# Refining a nanobody against a bacterial FeoA family protein

The target is a bacterial FeoA family protein: MDKIRLNKLKPGAKGKIVNIALKGASGRRLMDLGFIPGSDFTVVRNAPLVDPVELEIRDNNVSIRHDEAKFIEVIVSE

The starting binder is a nanobody (VHH): QVQLVESGGGLVQAEGSLRLSCLVSGDSSNILIWGWYRQAPGKQREFVARITDEGTADYADSVRGRFTISKDNSKKTLYLQMGSLQPEDTAVYYCRLVKTRVYWGQGTQVTVSS

Backbone model:
Amino acid sequence: MDKIRLNKLKPGAKGKIVNIALKGASGRRLMDLGFIPGSDFTVVRNAPLVDPVELEIRDNNVSIRHDEAKFIEVIVSE
Amino acid sequence: QVQLVESGGGLVQAEGSLRLSCLVSGDSSNILIWGWYRQAPGKQREFVARITDEGTADYADSVRGRFTISKDNSKKTLYLQMGSLQPEDTAVYYCRLVKTRVYWGQGTQVTVSS
Repeated sequence: MDKIRLNKLKPGAKGKIVNIALKGASGRRLMDLGFIPGSDFTVVRNAPLVDPVELEIRDNNVSIRHDEAKFIEVIVSE
Repeated sequence: QVQLVESGGGLVQAEGSLRLSCLVSGDSSNILIWGWYRQAPGKQREFVARITDEGTADYADSVRGRFTISKDNSKKTLYLQMGSLQPEDTAVYYCRLVKTRVYWGQGTQVTVSS
């Protein structure tokens, strides 16, 4: 299983959330936004060095920082 | 878009060696994972080796110590050096890349005779 950190993916990438390695309130916030193992995502915007990373999770657009995205592990869809 | 072409397969005696190549053409930017998979007749495709854009390699237990994955970014080529080959290594070997989606090559046959 090829796990990839979410911050590395470019716009158009699709896949599933596998793990969230961020703890405490920040991790809970990510889970409340839909970053839960098994959730489908699409990367909408991701410019290196420029926040935010924008994603579609289920039918919701969410934005997070690169510092958060690097703790989200995903797999890219076939 | 990306196209993958494997080469270097063939017939080899047990304990022999082969080097597989996978040439990447088209948009080769932002490849995150480079990998080799194989499929023997009647079996499911299985993981062989992968290497990340940062150079970290990982191997299936059945090939660890015998196979070496490497890449040359300037040549847009992924390699698999296969040593100490055994008949159970006989399979079609597929190149696989991960970027915004997953890309597969058409495969190259490796046959190891006893």

Residues are numbered sequentially along each chain, without an antibody numbering scheme. All structures and outcomes here are computed predictions, and real binding may differ.

The site brings together the two ends of the target chain. Loops supply acidic D2 and E78, basic R5, K8 and K10, and hydrophobic I4, while strands add A13 and V76.

In the starting nanobody, CDR1 rests against the target's N-terminal stretch, and CDR2 forms salt bridges with target D2 and K8. CDR3 reaches both ends of the target, helped by a hydrogen bond from framework W104 to target E78. Each variant below is built from the working design, the best one so far, and is compared with it.

## CDR1 and CDR3 across the target's termini

The variant I33L/V102Y ranks far worse than the starting design. In that design, I33 of CDR1 lies against target D2 and I4, and V102 of CDR3 against target E78. The variant cannot be placed reliably on the target, so its contacts are unknown. Altered branching at 33 or a bulky ring at 102 could spoil the fit, but their effects cannot be separated. Neither is kept.

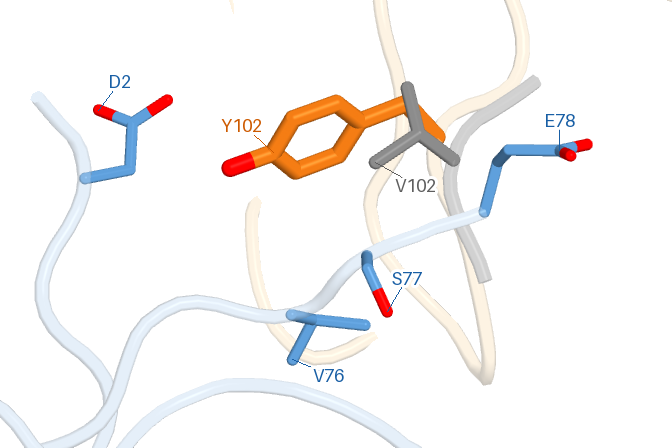
V102Y near target D2, V76, S77 and E78, with the old side chain in gray, the new one in orange and target residues in blue. The close-ups each come from a single predicted structure, whose polar contacts are dashed; some don't hold up in repeat predictions, and the text doesn't count them.

V98I/R101A, both in CDR3, ranks worse and is set aside. Binder V98 sits against target I4 and V76, and isoleucine keeps these neighbors while also reaching D2. Position 101 only grazes target V76 and S77, whether arginine or alanine. Elsewhere, binder D53 loses its salt bridge to target K8. The extra bulk at 98 may nudge the binder out of place, though removing the arginine could also matter.

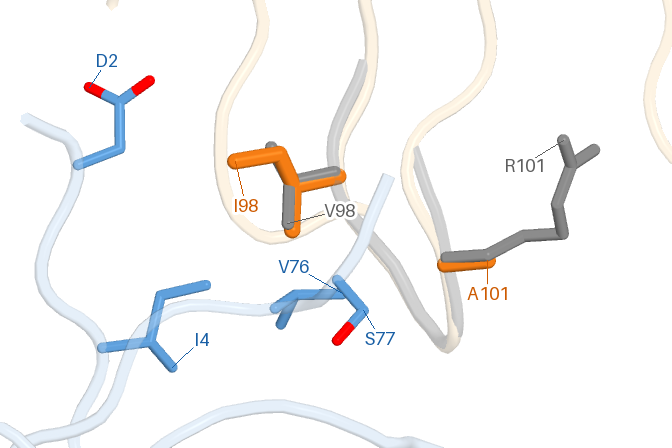
V98I/R101A beside target D2, I4, V76 and S77.

With N30D/K99G, the design ranks better. In CDR1, D30 leans on target K10 as the asparagine does, and in CDR3, G99 is as marginal to target L9 and V76 as the lysine. The neighboring T100 gains contact with target G12. Both replacements make the binder less positive near a basic stretch of the target, which may help, and glycine may also let CDR3 settle differently. Neither can take the credit alone, and both enter the working design.

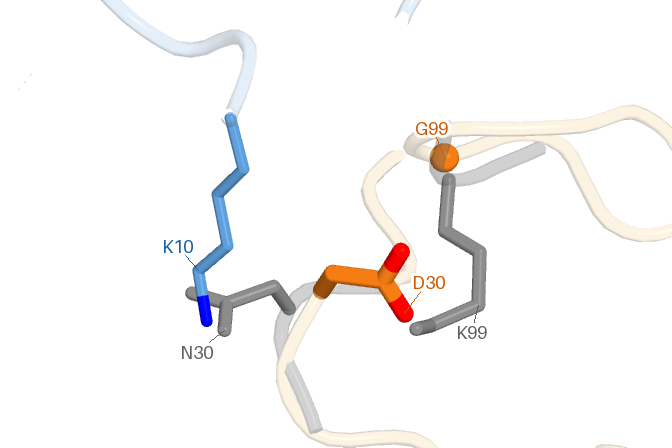
N30D/K99G shown with target K10.

L32Q, in CDR1, ranks better and is carried forward. Leucine offers only nonpolar contact with target I4 and K8. Glutamine stays against I4, lies along R5 and hydrogen bonds to the R5 backbone, which plausibly fixes the loop more precisely.

The surroundings shift too. Binder D27 gains a salt bridge to target K10, and T100 now touches K10 and hydrogen bonds to its backbone. In exchange, the binder gives up the E54 salt bridge to target K8, the V98 contact with V76 and the T100 contact with G12. A single replacement can thus alter contacts in all three CDRs.

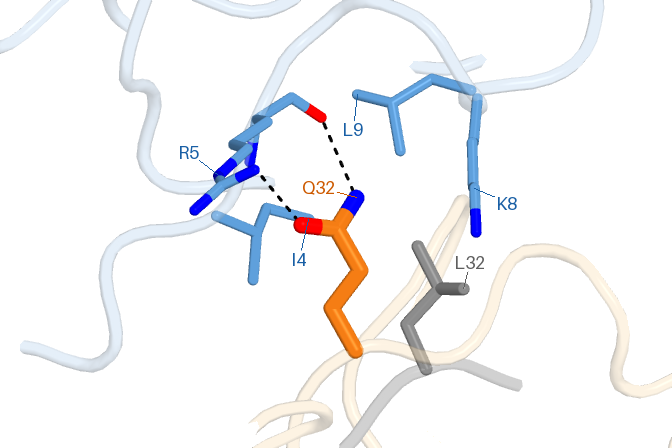
L32Q among target I4, R5, K8 and L9.

## Around target D2 and I4

D53G/R96N ranks far worse than the working design and is dropped. D53, in CDR2, by now only brushes target K8, and glycine there makes no lasting contact. R96, in CDR3, forms salt bridges with target D2 and E78, whereas N96 touches target P37 in a different binding pose. A short, neutral amide cannot replace a long cation between acids, so R96N is the likelier cause, although it is not tested alone.

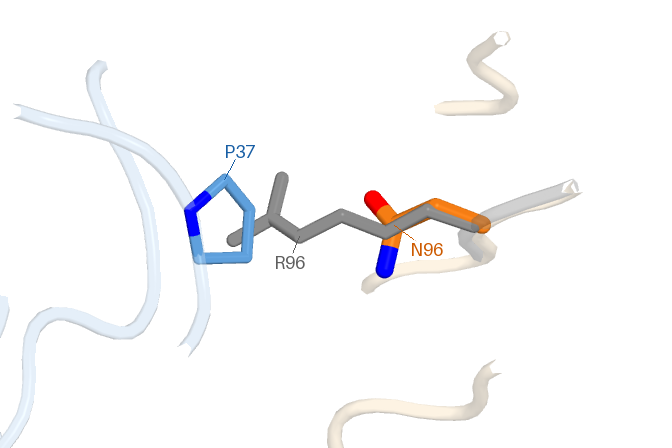
R96N near target P37, with the earlier binder superimposed on the variant's pose.

The CDR3 replacement V98F also ranks far worse. Phenylalanine meets target D2 and I4, just as valine does in the working design, but binder R96, V102 and W104 all lose their hold on target E78. The ring is probably too large for this spot and levers that side of the binder away from the target's C-terminus. Valine stays.

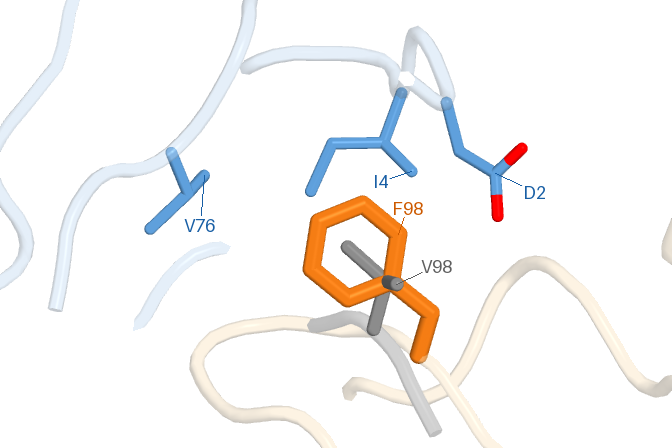
V98F beside target D2, I4 and V76.

Making the same residue smaller, with V98A, ranks far worse as well. Alanine loses the valine's contact with target D2 and scarcely reaches I4, and the hydrogen bond from binder W104 to target E78 disappears. Together with the phenylalanine result, this suggests a hydrophobic space that must be filled but has little spare room. The working design keeps V98.

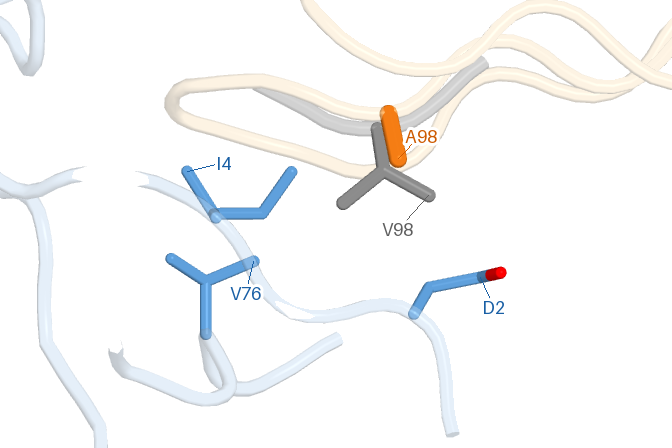
V98A with target D2, I4 and V76.

## The target backbone at R5 and K10

Q32S/T100G, spanning CDR1 and CDR3, ranks far worse. In the working design, Q32 hydrogen bonds to the backbone of target R5 and T100 to that of K10, while they also rest against I4 and A13, respectively. The variant yields no dependable pose and is discarded. Serine may be too short to stand in for glutamine, and glycine removes a side chain while loosening the loop beside G99. Either or both could be responsible.

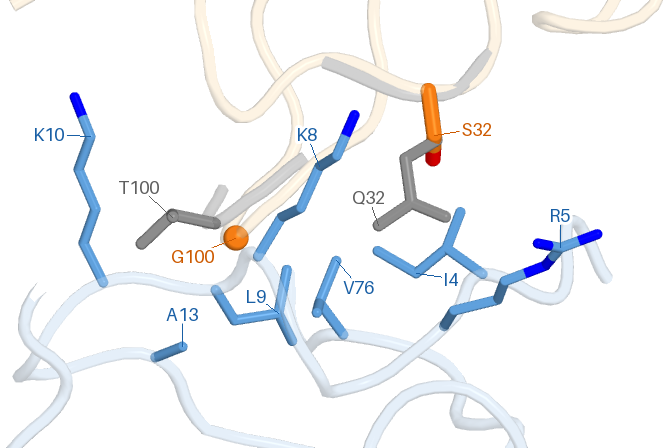
Q32S/T100G superimposed on the working design's pose, with target I4, R5, K10 and A13 among the residues drawn.

On its own, T100D ranks worse. Aspartate still touches target K10 but loses the threonine's backbone hydrogen bond and its contact with A13, and binder W104 lets go of target E78. There are gains too: binder D30 and D53 form salt bridges with target K10 and R5, respectively, and binder D27 adds a backbone hydrogen bond to K10. These apparently do not make up for threonine, whose hydroxyl and methyl groups suit a spot that is part polar and part nonpolar. T100 is retained.

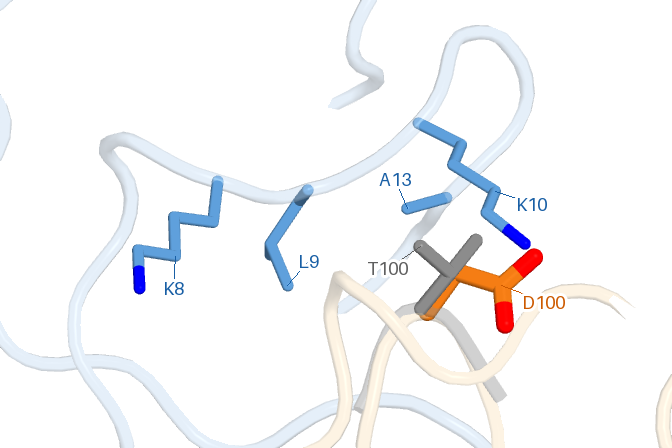
T100D next to target K8, L9, K10 and A13.

## The target's C-terminal E78

V102I, in CDR3, ranks about the same and is not adopted. Isoleucine rests against target E78 as valine does, although the binder's R96 salt bridge and W104 hydrogen bond to E78 both vanish. These polar contacts may therefore contribute little, and their loss alone probably does not explain the results at positions 98 and 100.

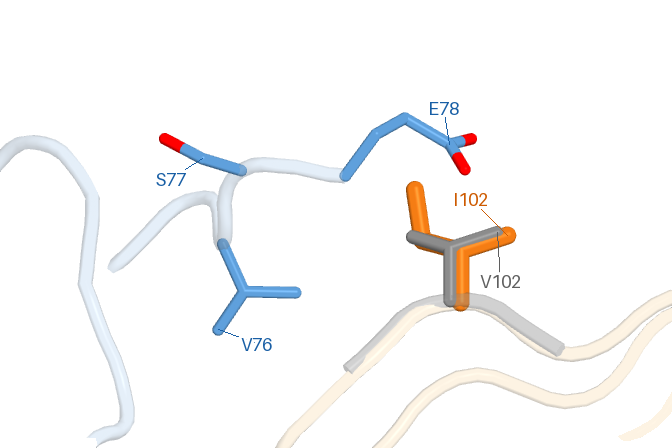
V102I alongside target V76, S77 and E78.

R96K likewise leaves the ranking essentially unchanged. Arginine pairs with both target D2 and E78, while lysine pairs only with D2, which also gains a hydrogen bond from binder Y37. A positive charge facing D2 seems to be the main requirement at this position. With no advantage to lysine, R96 remains.

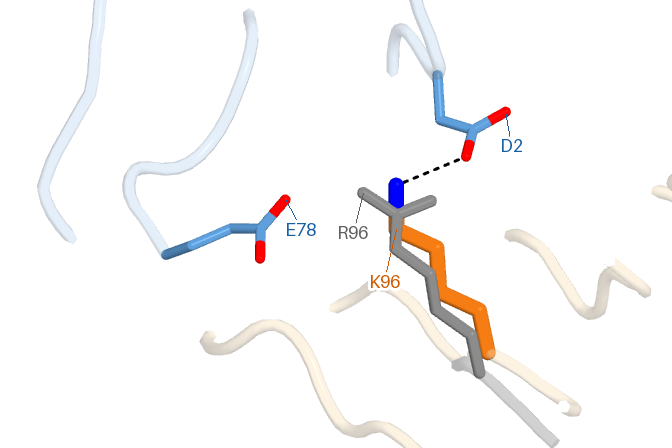
R96K with target D2 and E78.

## CDR1 along the basic stretch

D30F/T100R ranks far worse. Binder D30, in CDR1, and T100, in CDR3, both touch target K10, and the threonine also hydrogen bonds to its backbone and lies against target A13. The variant's placement is too uncertain for new contacts to be read. Removing an acid and adding an arginine beside a target lysine may create repulsion, and both new side chains are bulky, but the blame cannot be divided between them. The working design stays as it is.

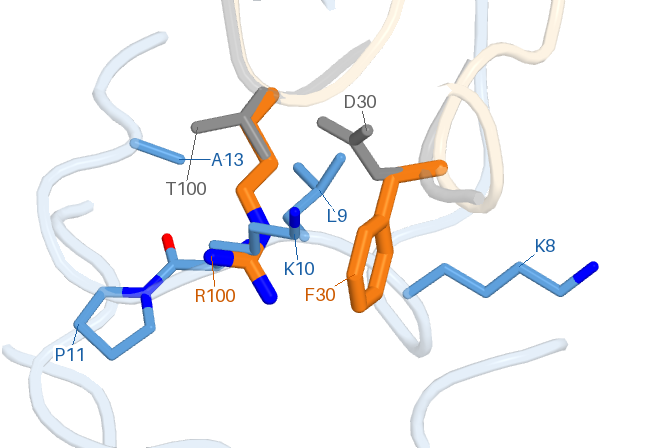
D30F/T100R overlaid on the working design's pose, near target K8, L9, K10, P11 and A13.

D30N/Q32L, which restores the starting CDR1, ranks worse and is rejected. N30 still lies against target K10, while L32 returns to I4 and K8 and cannot hydrogen bond through its side chain to the R5 backbone. Binder E54 switches its salt bridge from target R5 back to K8, and V98 regains target V76. Target K10 loses its salt bridge with binder D27 and its backbone hydrogen bond with T100. This largely mirrors the L32Q changes, supporting glutamine as the organizer of that network, but leaves the separate worth of D30 unresolved.

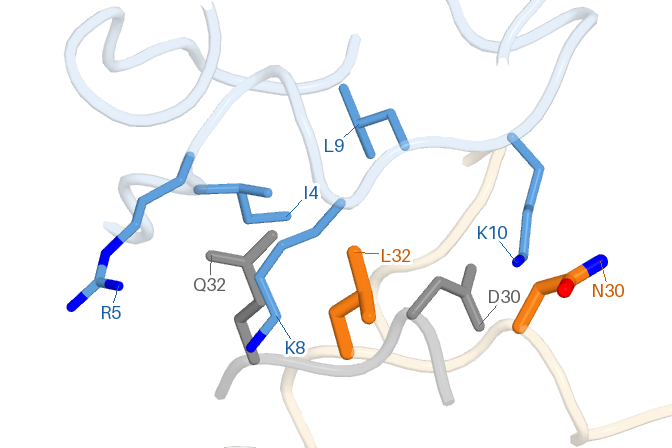
D30N/Q32L along target I4, R5, K8, L9 and K10.

Combining CDR1 and CDR3 replacements in S29R/V98G gives a far worse ranking. S29 only skims target K8 and K10, and arginine there only skims K8. G98 gives up the valine's fit against target D2 and I4, keeping just a faint touch on I4. Binder W104 loses its hydrogen bond to target E78, while D30 gains a salt bridge to K10. The resemblance to V98A points to unfilled space at 98, though an arginine near target lysines may add repulsion. Neither replacement is kept.

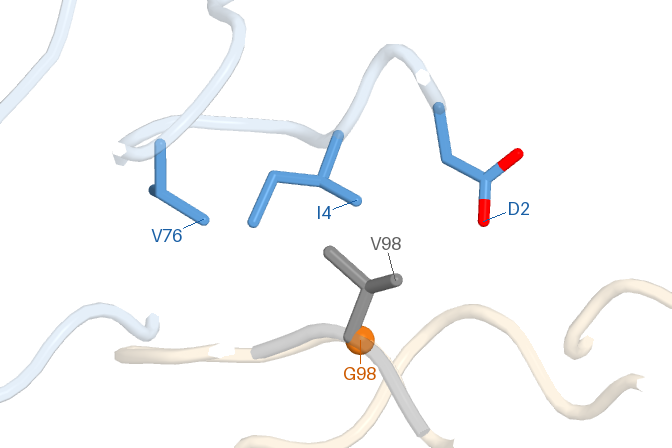
V98G near target D2, I4 and V76.

## The CDR2 side of the interface

R50K, in CDR2, ranks better and joins the working design. Lysine keeps the arginine's salt bridge to target D2, and elsewhere binder D30 gains one to target K10. The slimmer cation may fit more easily at D2, which also pairs with binder R96, though the unchanged local contact does not itself explain the gain.

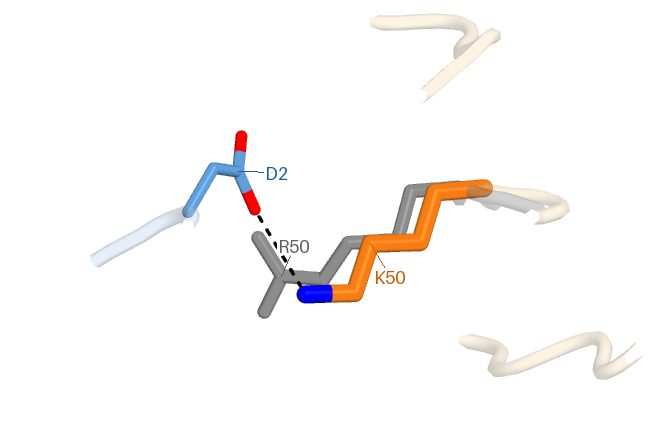
R50K facing target D2.

A57I, also in CDR2, ranks about level with the working design. Neither alanine nor isoleucine makes a consistent contact with the target, so the added hydrophobic bulk presumably has nothing to act on. A57 is retained.

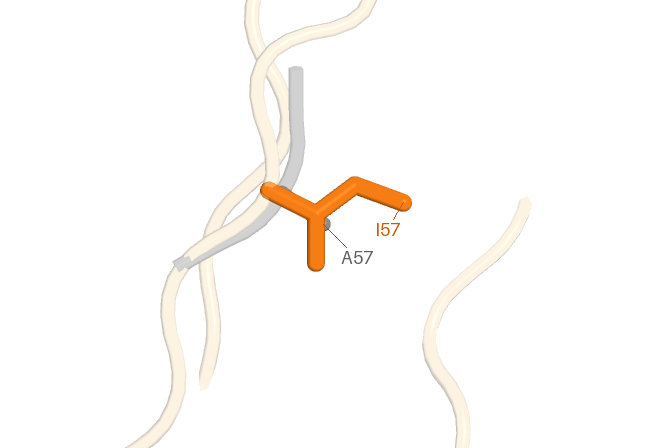
A57I, with no target residue near enough to be drawn.

## What this target wants from a binder

The best design carries N30D/L32Q/R50K/K99G. It ranks far better than the starting nanobody, and its interface is predicted with confidence.

Its sequence is: QVQLVESGGGLVQAEGSLRLSCLVSGDSSDIQIWGWYRQAPGKQREFVAKITDEGTADYADSVRGRFTISKDNSKKTLYLQMGSLQPEDTAVYYCRLVGTRVYWGQGTQVTVSS

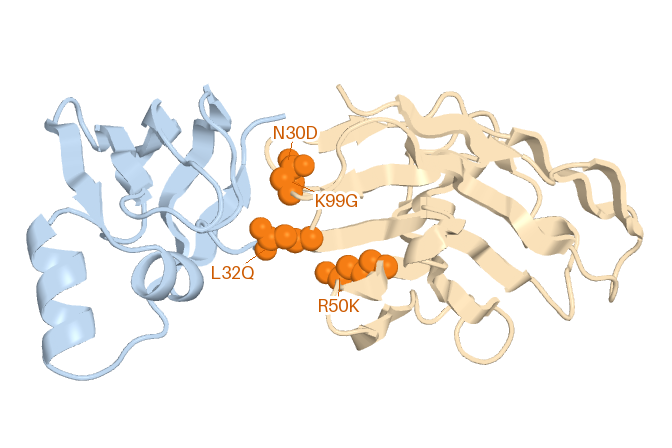
The whole final complex, with the target in pale blue, the binder in pale orange and the side chains that differ from the start as orange spheres.

The predictions favor a closely fitted nonpolar center, with binder I33 and V98 against target I4. Valine looks the best size at 98: alanine and phenylalanine each rank far worse, and the paired variants containing glycine or isoleucine also lose ground.

Around that center, they favor side chains that hydrogen bond to the target's backbone: glutamine at 32 for target R5, and threonine at 100 for target K10, where it also covers A13. Charges are best matched to each side of the site. Target D2 calls for cations at binder positions 50 and 96, with lysine preferred at 50 and either lysine or arginine at 96. The basic stretch pairs with acids, binder D27 and D30 at target K10 and binder E54 at target R5, although the gain with D30 is seen only together with G99. Beside target E78, either valine or isoleucine serves at 102.

The predictions argue against resizing V98, replacing T100 with a charged residue, or giving up the backbone hydrogen bonds, even in return for extra salt bridges. Paired replacements suggest, less firmly, avoiding a neutral residue at 96, aromatic rings at 30 or 102, and added positive charge near target K8 and K10.